Interviewer: What is the target?

Designer: An Escherichia coli protein of the DUF6685 family, possibly just one domain of it.

Interviewer: The target sequence is MVVPEVQNLISKEDIPHFSCDITDIQGISASKSEMYDIGDIYEFPLLRCPGLVTPVNEEHLRENMQYWELRLHRMRFAEYPWTERKLYWLNEGGSHHFAAARYQACRLGISVPLTGRLSRFHVNMQMVSALCQQWQLFAI

The starting nanobody is QVQLVESGGGLVQPGGRLRLSCAASGFTSPILSMQWYRQSPGTERELVAAIGMSTSSTDYGDSVKGRFTISRDNAKTTVYLEMNSLKPEDTATYYCSAYKIGGLYWGRGTQVTVSS

Predicted structure:
């Protein structure tokens, strides 16, 4: 049961000038409904798109990174408390090329800085505690 | 290292046009995309236009779509912004930006002022 005050349990902080490295990304959250949320971004390209991953070299990394749907000029990221604060890239296509580029950057030890907007979500722990105490009193 | 030099800014009347140029030099690896941003005092920097250096694919901010055109010189790493039907709301400092592996680079900006 949800009380009216719980609609503020989750708050959102927007960080308009966020920077990270491609290897900091721990998931891809597809914006299209038919695409899946990729929790293990390291193994995804090996299983789903091996032709984008091999050969592992700087030229191939660059070819993957120049794929237009990565939209390097308007990237969006998210960080959720319920996923142990894993950093997600919020894609509008290009998930295979991005994941392949990330894999290659990791294998090559090459830094690939990314910039964009970050949505950081927070849980209001005071409201969680209040709900837990209400529930305990009710259950007595 | 990568140097971005903007030019073509100035004062223009409403309904007028301007053409901005951004010349990139000093790079040691290919530029992946180039873009134009703009910023007015007290506002966030906003995307105006972007172009991919491989396919010449383009993207535009909603407020300029249909009025502005980004293009590039195929022989050089130079991008242009054709600005038509200019409005007072387009008054801003316009920044050129380039993305390459290793970082995002910015020019110093050029002022565009649209006023009677």
């Amino acid at each position: 049961m949800v009380v009216p005050e719980v609609q503020n349990l989750i708050s959102k902080e927007d960080i308009p000038h966020f920077s990270c490295d491609i290897t900091d990304i721990q998931g891809i959250s597809a914006s299209k409904s038919e695409m899946y949320d990729i929790g293990d971004i390291y193994e995804f390209p090996l299983l789903r798109c091996p032709g984008l991953v091999t050969p592992v070299n700087e030229e191939h990394l660059r070819e993957n990174m120049q794929y237009w749907e990565l939209r390097l000029h308007r990237m969006r990221f998210a960080e959720y408390p319920w996923t142990e604060r894993k950093l997600y890239w919020l894609n509008e296509g290009g998930s295979h090329h991005f994941a392949a580029a990330r894999y290659q950057a990791c294998r090559l030890g090459i830094s690939v800085p990314l910039t964009g907007r970050l949505s950081r979500f927070h849980v209001n722990m005071q409201m969680v505690s209040a709900l837990c105490q209400q529930w305990q009193l009710f259950a007595i | 290292q990568v140097q971005l030099v903007e030019s073509g800014g100035g004062l223009v009347q409403p309904g007028g046009r301007l053409r901005l140029s951004c010349a990139a030099s000093g790079f040691t690896s290919p530029i992946l995309s180039m873009q134009w941003y703009r910023q007015s005092p007290g506002t966030e920097r906003e995307l105006v236009a972007a172009i991919g250096m491989s396919t010449s694919s383009t993207d535009y901010g909603d407020s300029v779509k249909g009025r502005f055109t980004i293009s590039r010189d195929n022989a050089k790493t130079t991008v242009y912004l054709e600005m038509n039907s200019l409005k007072p709301e387009d008054t801003a400092t316009y920044y050129c930006s380039a993305y390459k592996i290793g970082g995002l680079y910015w020019g110093r900006g050029t002022q565009v002022t649209v006023s009677s």

Where does it sit?

Designer: Against the target's helical Leu61, Arg62, Met65, Gln66 and Trp68, its loop residues Leu72 to Arg74, and a strand bearing Pro113 and Thr115. Numbering is sequential along each chain, not by an antibody scheme. All structures and binding effects here are computed, not measured.

Interviewer: What does Ser54Asn + Ser57Asp do to the nanobody? These CDR2 serines rest on target Gln66 and Trp68, respectively.

Designer: Predicted affinity rises, making this candidate the current lead. Asp57 stays against Trp68, while Asn54 adds a hydrogen bond to Gln66. The longer amide's reach may explain the gain, though neither substitution is tested alone.

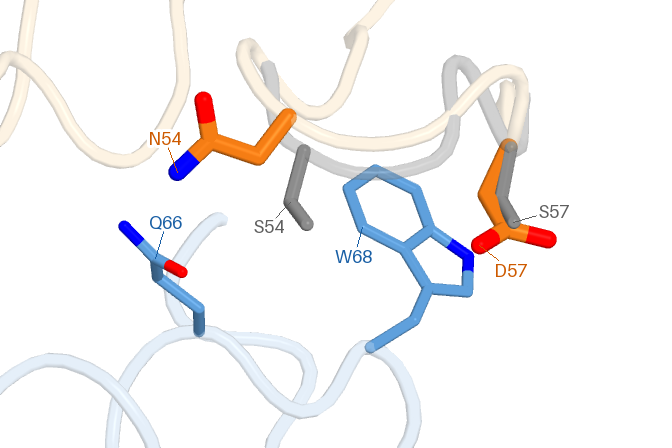
Ser54Asn + Ser57Asp beside Gln66 and Trp68, with old side chains gray, new ones orange and target residues blue. Dashes in these pictures mark polar contacts in a single prediction; a bond that most other predictions lack is treated as absent in the text.

Interviewer: And Asp57Leu + Gly103Asp? Asp57 lies against target Trp68, and Gly103 in CDR3 grazes target Pro113.

Designer: Predicted affinity falls sharply, and the pair is dropped. The model cannot place this candidate reliably, so there are no trustworthy contacts to explain why.

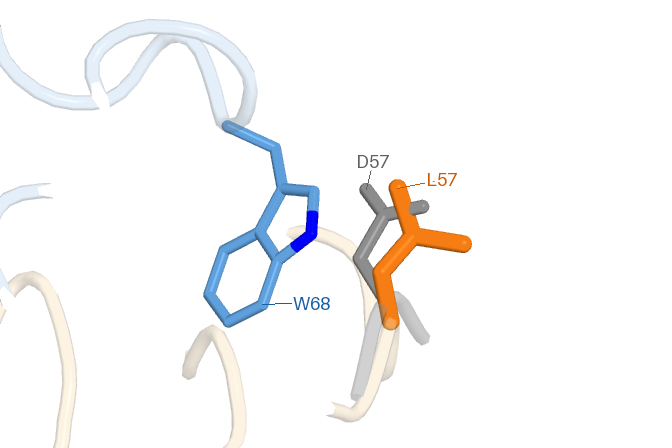
Asp57Leu near target Trp68.

Interviewer: Consider Ser33Leu + Gly52Ala + Ile101Leu. Ser33 in CDR1 has no consistent partner, Gly52 skims target Trp68, and Ile101 touches target Met65.

Designer: Together they raise predicted affinity and become the current lead. Leu33 meets the target's Trp68, Leu72 and His73, Ala52 settles on Trp68, and Leu101 spans Leu61, Arg62, Met65 and Val112. Burying more nonpolar surface probably helps, but the credit cannot be divided.

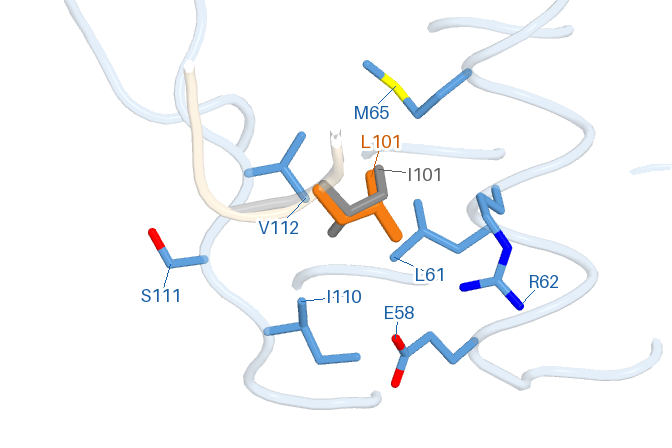
Ile101Leu among target Leu61, Arg62, Met65 and Val112.

Interviewer: What about Leu33Met + Tyr99Leu + Leu104Arg? Leu33 has those three partners, Tyr99 touches target Leu72 and hydrogen-bonds to the Pro113 backbone, and Leu104 brushes target Thr115.

Designer: Predicted affinity falls, so the lead is unchanged. Met33 keeps the same partners, Leu99 touches Leu72 and Pro113 without the hydrogen bond, and Arg104 makes only glancing contacts. The lost bond or the poorly partnered charge could contribute.

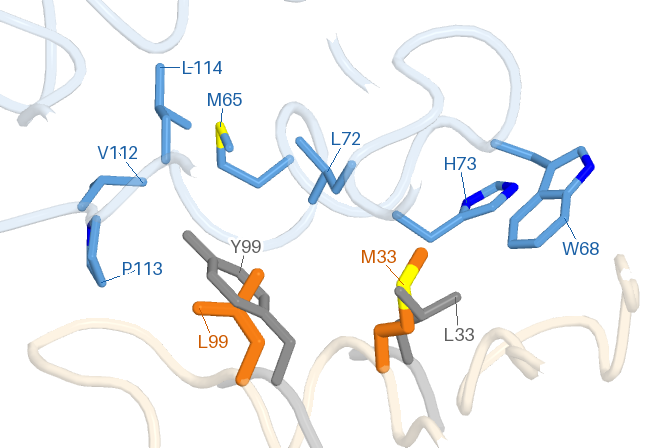
Leu33Met + Tyr99Leu with target Trp68, Leu72, His73 and Pro113.

Interviewer: How does Leu101Val fare, given that Leu101 covers target Leu61, Arg62, Met65 and Val112?

Designer: Predicted affinity is about level, and leucine stays. The shorter valine reaches only Leu61 and Arg62, but the binder's Tyr99 picks up Met65, perhaps compensating.

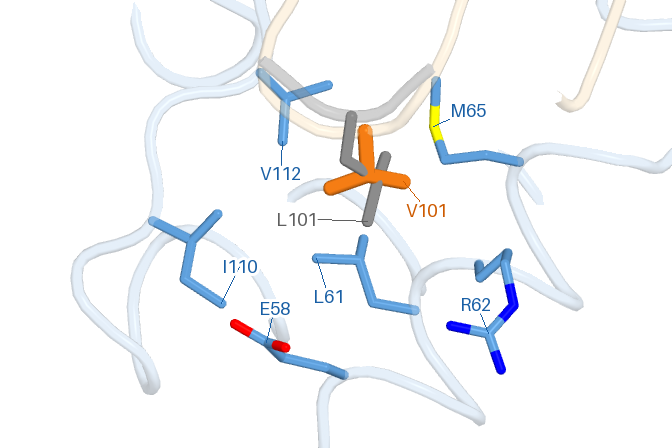
Leu101Val near target Leu61, Arg62, Met65 and Val112.

Interviewer: Next is Leu33Phe + Asp59Glu. Leu33 sits on target Trp68, Leu72 and His73. Asp59 touches Trp68, hydrogen-bonds to His73 and forms a salt bridge with target Arg74.

Designer: There is a large fall in predicted affinity, and neither is kept. Glu59 preserves the hydrogen bond and salt bridge, but both positions lose Trp68. The larger side chains may fit this patch poorly, even with the charge conserved.

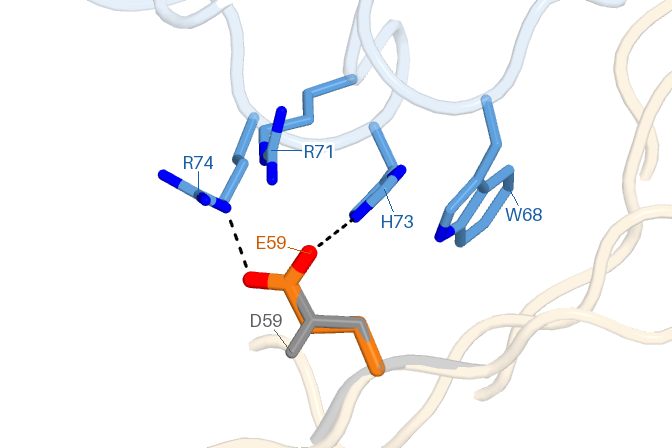
Asp59Glu beside target Trp68, His73 and Arg74.

Interviewer: And Ile31Leu + Leu32Tyr + Gly103Ser? Ile31 skims target Gln66, Leu32 lies across target Arg62, Met65 and Gln66, and Gly103 grazes Pro113.

Designer: Predicted affinity falls steeply, leaving the lead in place. Leu31 has no regular partner and Ser103 still only grazes Pro113. Tyr32 adds target Leu72, but the binder's Pro30, Asn54 and Leu101 each lose packing against the helical face. The bulky ring may displace its neighbors.

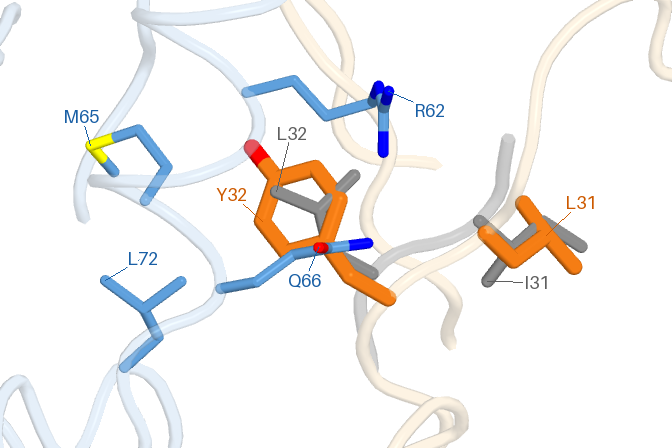
Leu32Tyr + Ile31Leu near target Arg62, Met65, Gln66 and Leu72.

Interviewer: Take Asp57Asn + Tyr99Leu + Gly103Thr. Asp57 rests on target Trp68, Tyr99 engages target Leu72 and the Pro113 backbone, and Gly103 is just within reach of Pro113.

Designer: This candidate is set aside, with a large fall in predicted affinity. Asn57 retains Trp68, Leu99 holds only Leu72, and Thr103 gains nothing. Every candidate replacing Gly103 has fared badly, so the loop may need glycine's flexibility, although other substitutions always came along.

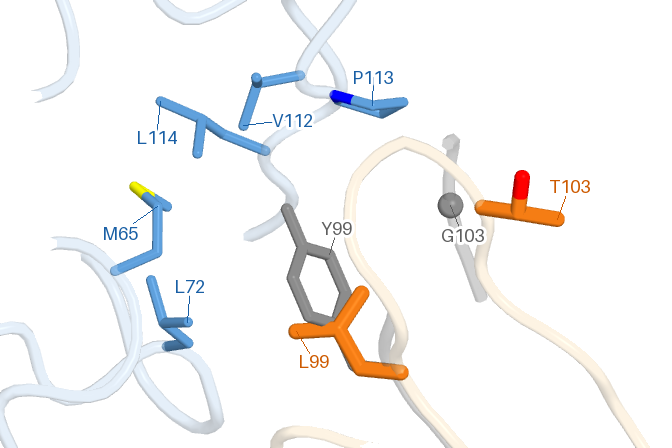
Tyr99Leu + Gly103Thr near target Leu72 and Pro113.

Interviewer: What of Tyr99Ile alone, replacing that same tyrosine on target Leu72 and the Pro113 backbone?

Designer: Predicted affinity rises, and this is now the current lead. Ile99 packs against Pro113 and the nanobody shifts. Its Gln35 hydrogen-bonds to target Thr115, while framework Glu46 and the Leu47 backbone engage target His17. In exchange, Leu32 leaves target Arg62 and Gln66, and Leu33 leaves Trp68.

So the tyrosine's hydrogen bond is dispensable. Isoleucine's compact, branched shape may permit the new seating. Leucine appeared here only alongside other substitutions, so the two cannot be compared directly.

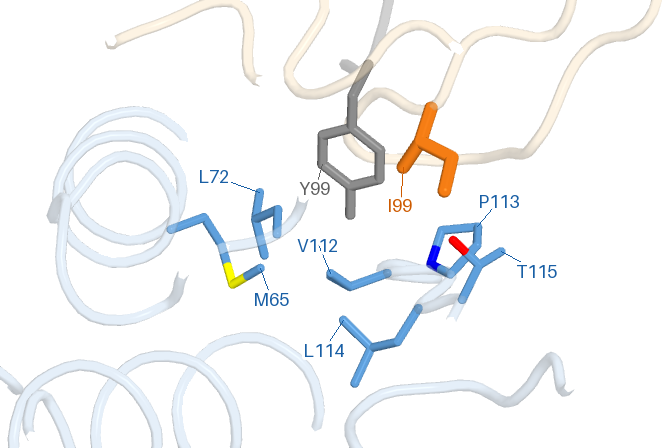
Tyr99Ile beside target Leu72, Pro113 and Thr115.

Interviewer: Then Lys100Ala? This CDR3 lysine only brushes target Ser111 and Pro113.

Designer: Predicted affinity falls a long way, so lysine remains. Ala100 has no stable contact, and the nanobody moves, with CDR2 returning to target Trp68 and the new links to Thr115 and His17 disappearing. Lysine's own contacts hardly explain this, but it may support the loop's shape or the pose.

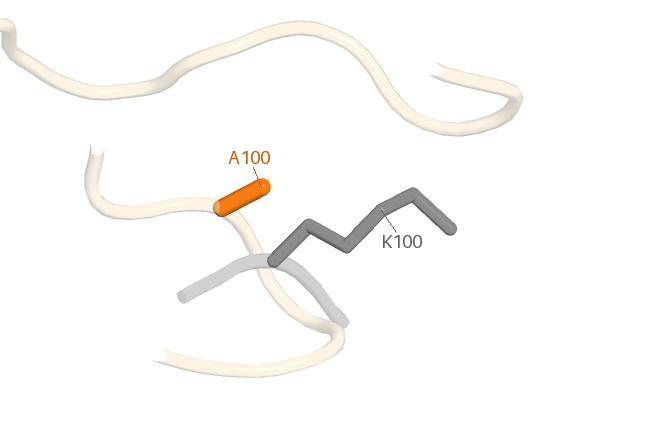
Lys100Ala, with no target residue close enough to draw.

Interviewer: What happens with Pro30Val, where the CDR1 proline leans on target Arg62?

Designer: Predicted affinity hardly moves, and proline is retained. Valine leans on Arg62 too, suggesting that either small nonpolar side chain will serve.

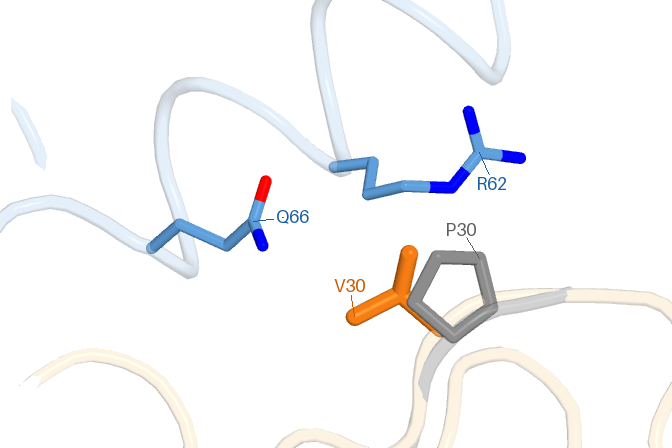
Pro30Val near target Arg62 and Gln66.

Interviewer: And Ala52Ser + Asn54Ser + Leu101Ile? Ala52 now touches target His73, Asn54 hydrogen-bonds to the target's Gln66 backbone, and Leu101 contacts target Glu58, Leu61, Arg62 and Val112.

Designer: The lead stands, because predicted affinity falls markedly. Ser52 lies on target Trp68, Ser54 lacks the hydrogen bond, and Ile101 trades Glu58 and Val112 for Met65. The pose also shifts, breaking the links to target Thr115 and His17. Any of these losses could matter.

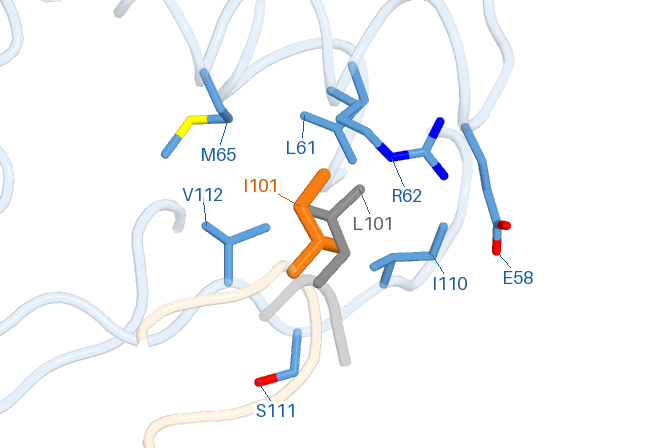
Leu101Ile among target Glu58, Leu61, Arg62, Met65 and Val112.

Interviewer: How about Leu33Asn + Ala52Gly + Ile99Glu? Leu33 packs against target Leu72 and His73, Ala52 against His73, and Ile99 against target Pro113.

Designer: Predicted affinity falls heavily, and none is adopted. All three new residues make only faint contact, and the nanobody shifts, giving up its links to target Thr115 and His17. An amide and a carboxylate are costly to strip of water, so they probably suit this largely nonpolar surface poorly.

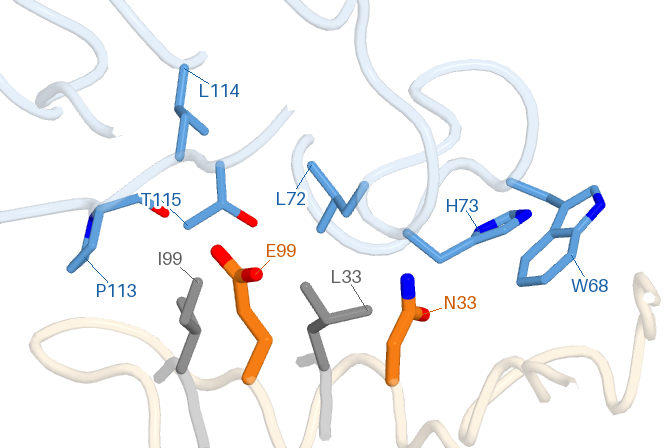
Leu33Asn + Ile99Glu near target Trp68, Leu72, His73 and Pro113.

Interviewer: What does Thr58Ser do? The binder's Thr58 just skims target His73.

Designer: It leaves predicted affinity essentially unchanged, and threonine stays. Serine skims His73 as well, so the missing methyl group seems to matter little.

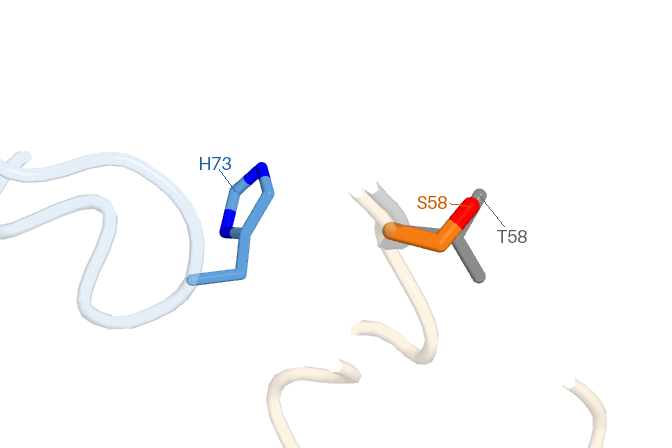
Thr58Ser beside target His73.

Interviewer: And Ser29Phe + Leu32Ala? Ser29 grazes target Arg62, and Leu32 rests on target Met65.

Designer: A steep fall in predicted affinity rules out the pair. Phe29 finds no lasting partner, Ala32 merely brushes target Leu72, and the binder's Leu101 loses target Glu58. Uncovering Met65 is a plausible cost, though the phenylalanine could also disturb CDR1.

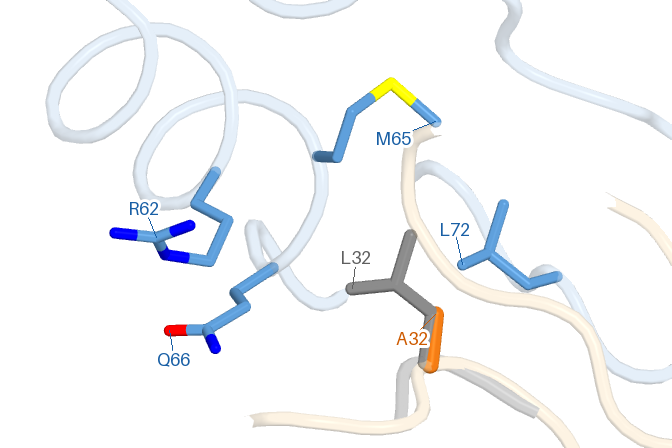
Leu32Ala near target Arg62, Met65, Gln66 and Leu72.

Interviewer: Which design is best overall?

Designer: The one carrying Ser33Leu + Gly52Ala + Ser54Asn + Ser57Asp + Tyr99Ile + Ile101Leu. Its interface is modelled with confidence, and its predicted affinity is far above the starting nanobody's.

Its sequence is QVQLVESGGGLVQPGGRLRLSCAASGFTSPILLMQWYRQSPGTERELVAAIAMNTSDTDYGDSVKGRFTISRDNAKTTVYLEMNSLKPEDTATYYCSAIKLGGLYWGRGTQVTVSS

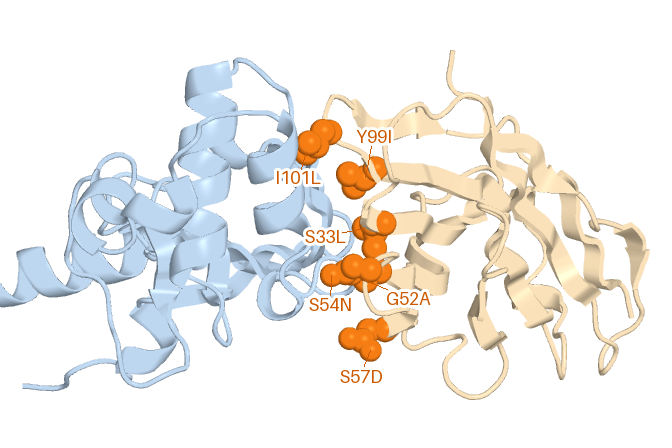
The final complex, with the target pale blue, the binder pale orange and side chains that differ from the start as orange spheres.

Interviewer: So what does this target want from a binder?

Designer: The predictions favor modestly sized nonpolar side chains at the center: Leu32 on target Met65, Leu33 and Ala52 at the target's Leu72 and His73 loop, Ile99 on target Pro113, and Leu101 across target Leu61, Arg62 and Val112. Around them, they favor Asn54 bonding to target Gln66, Gln35 bonding to target Thr115, aspartates 57 and 59 beside target His73, and framework backbone bonds to target His17. Binder positions 30 and 58 tolerate conservative substitutions, as does 101 with valine in the earlier pose.

The clearest single warning is against trimming Lys100 to alanine, despite its slight contact. Combined substitutions also argue, less directly, against aromatic rings at 32 or 33, alanine at 32, polar or charged side chains at 33 and 99, and replacing Gly103.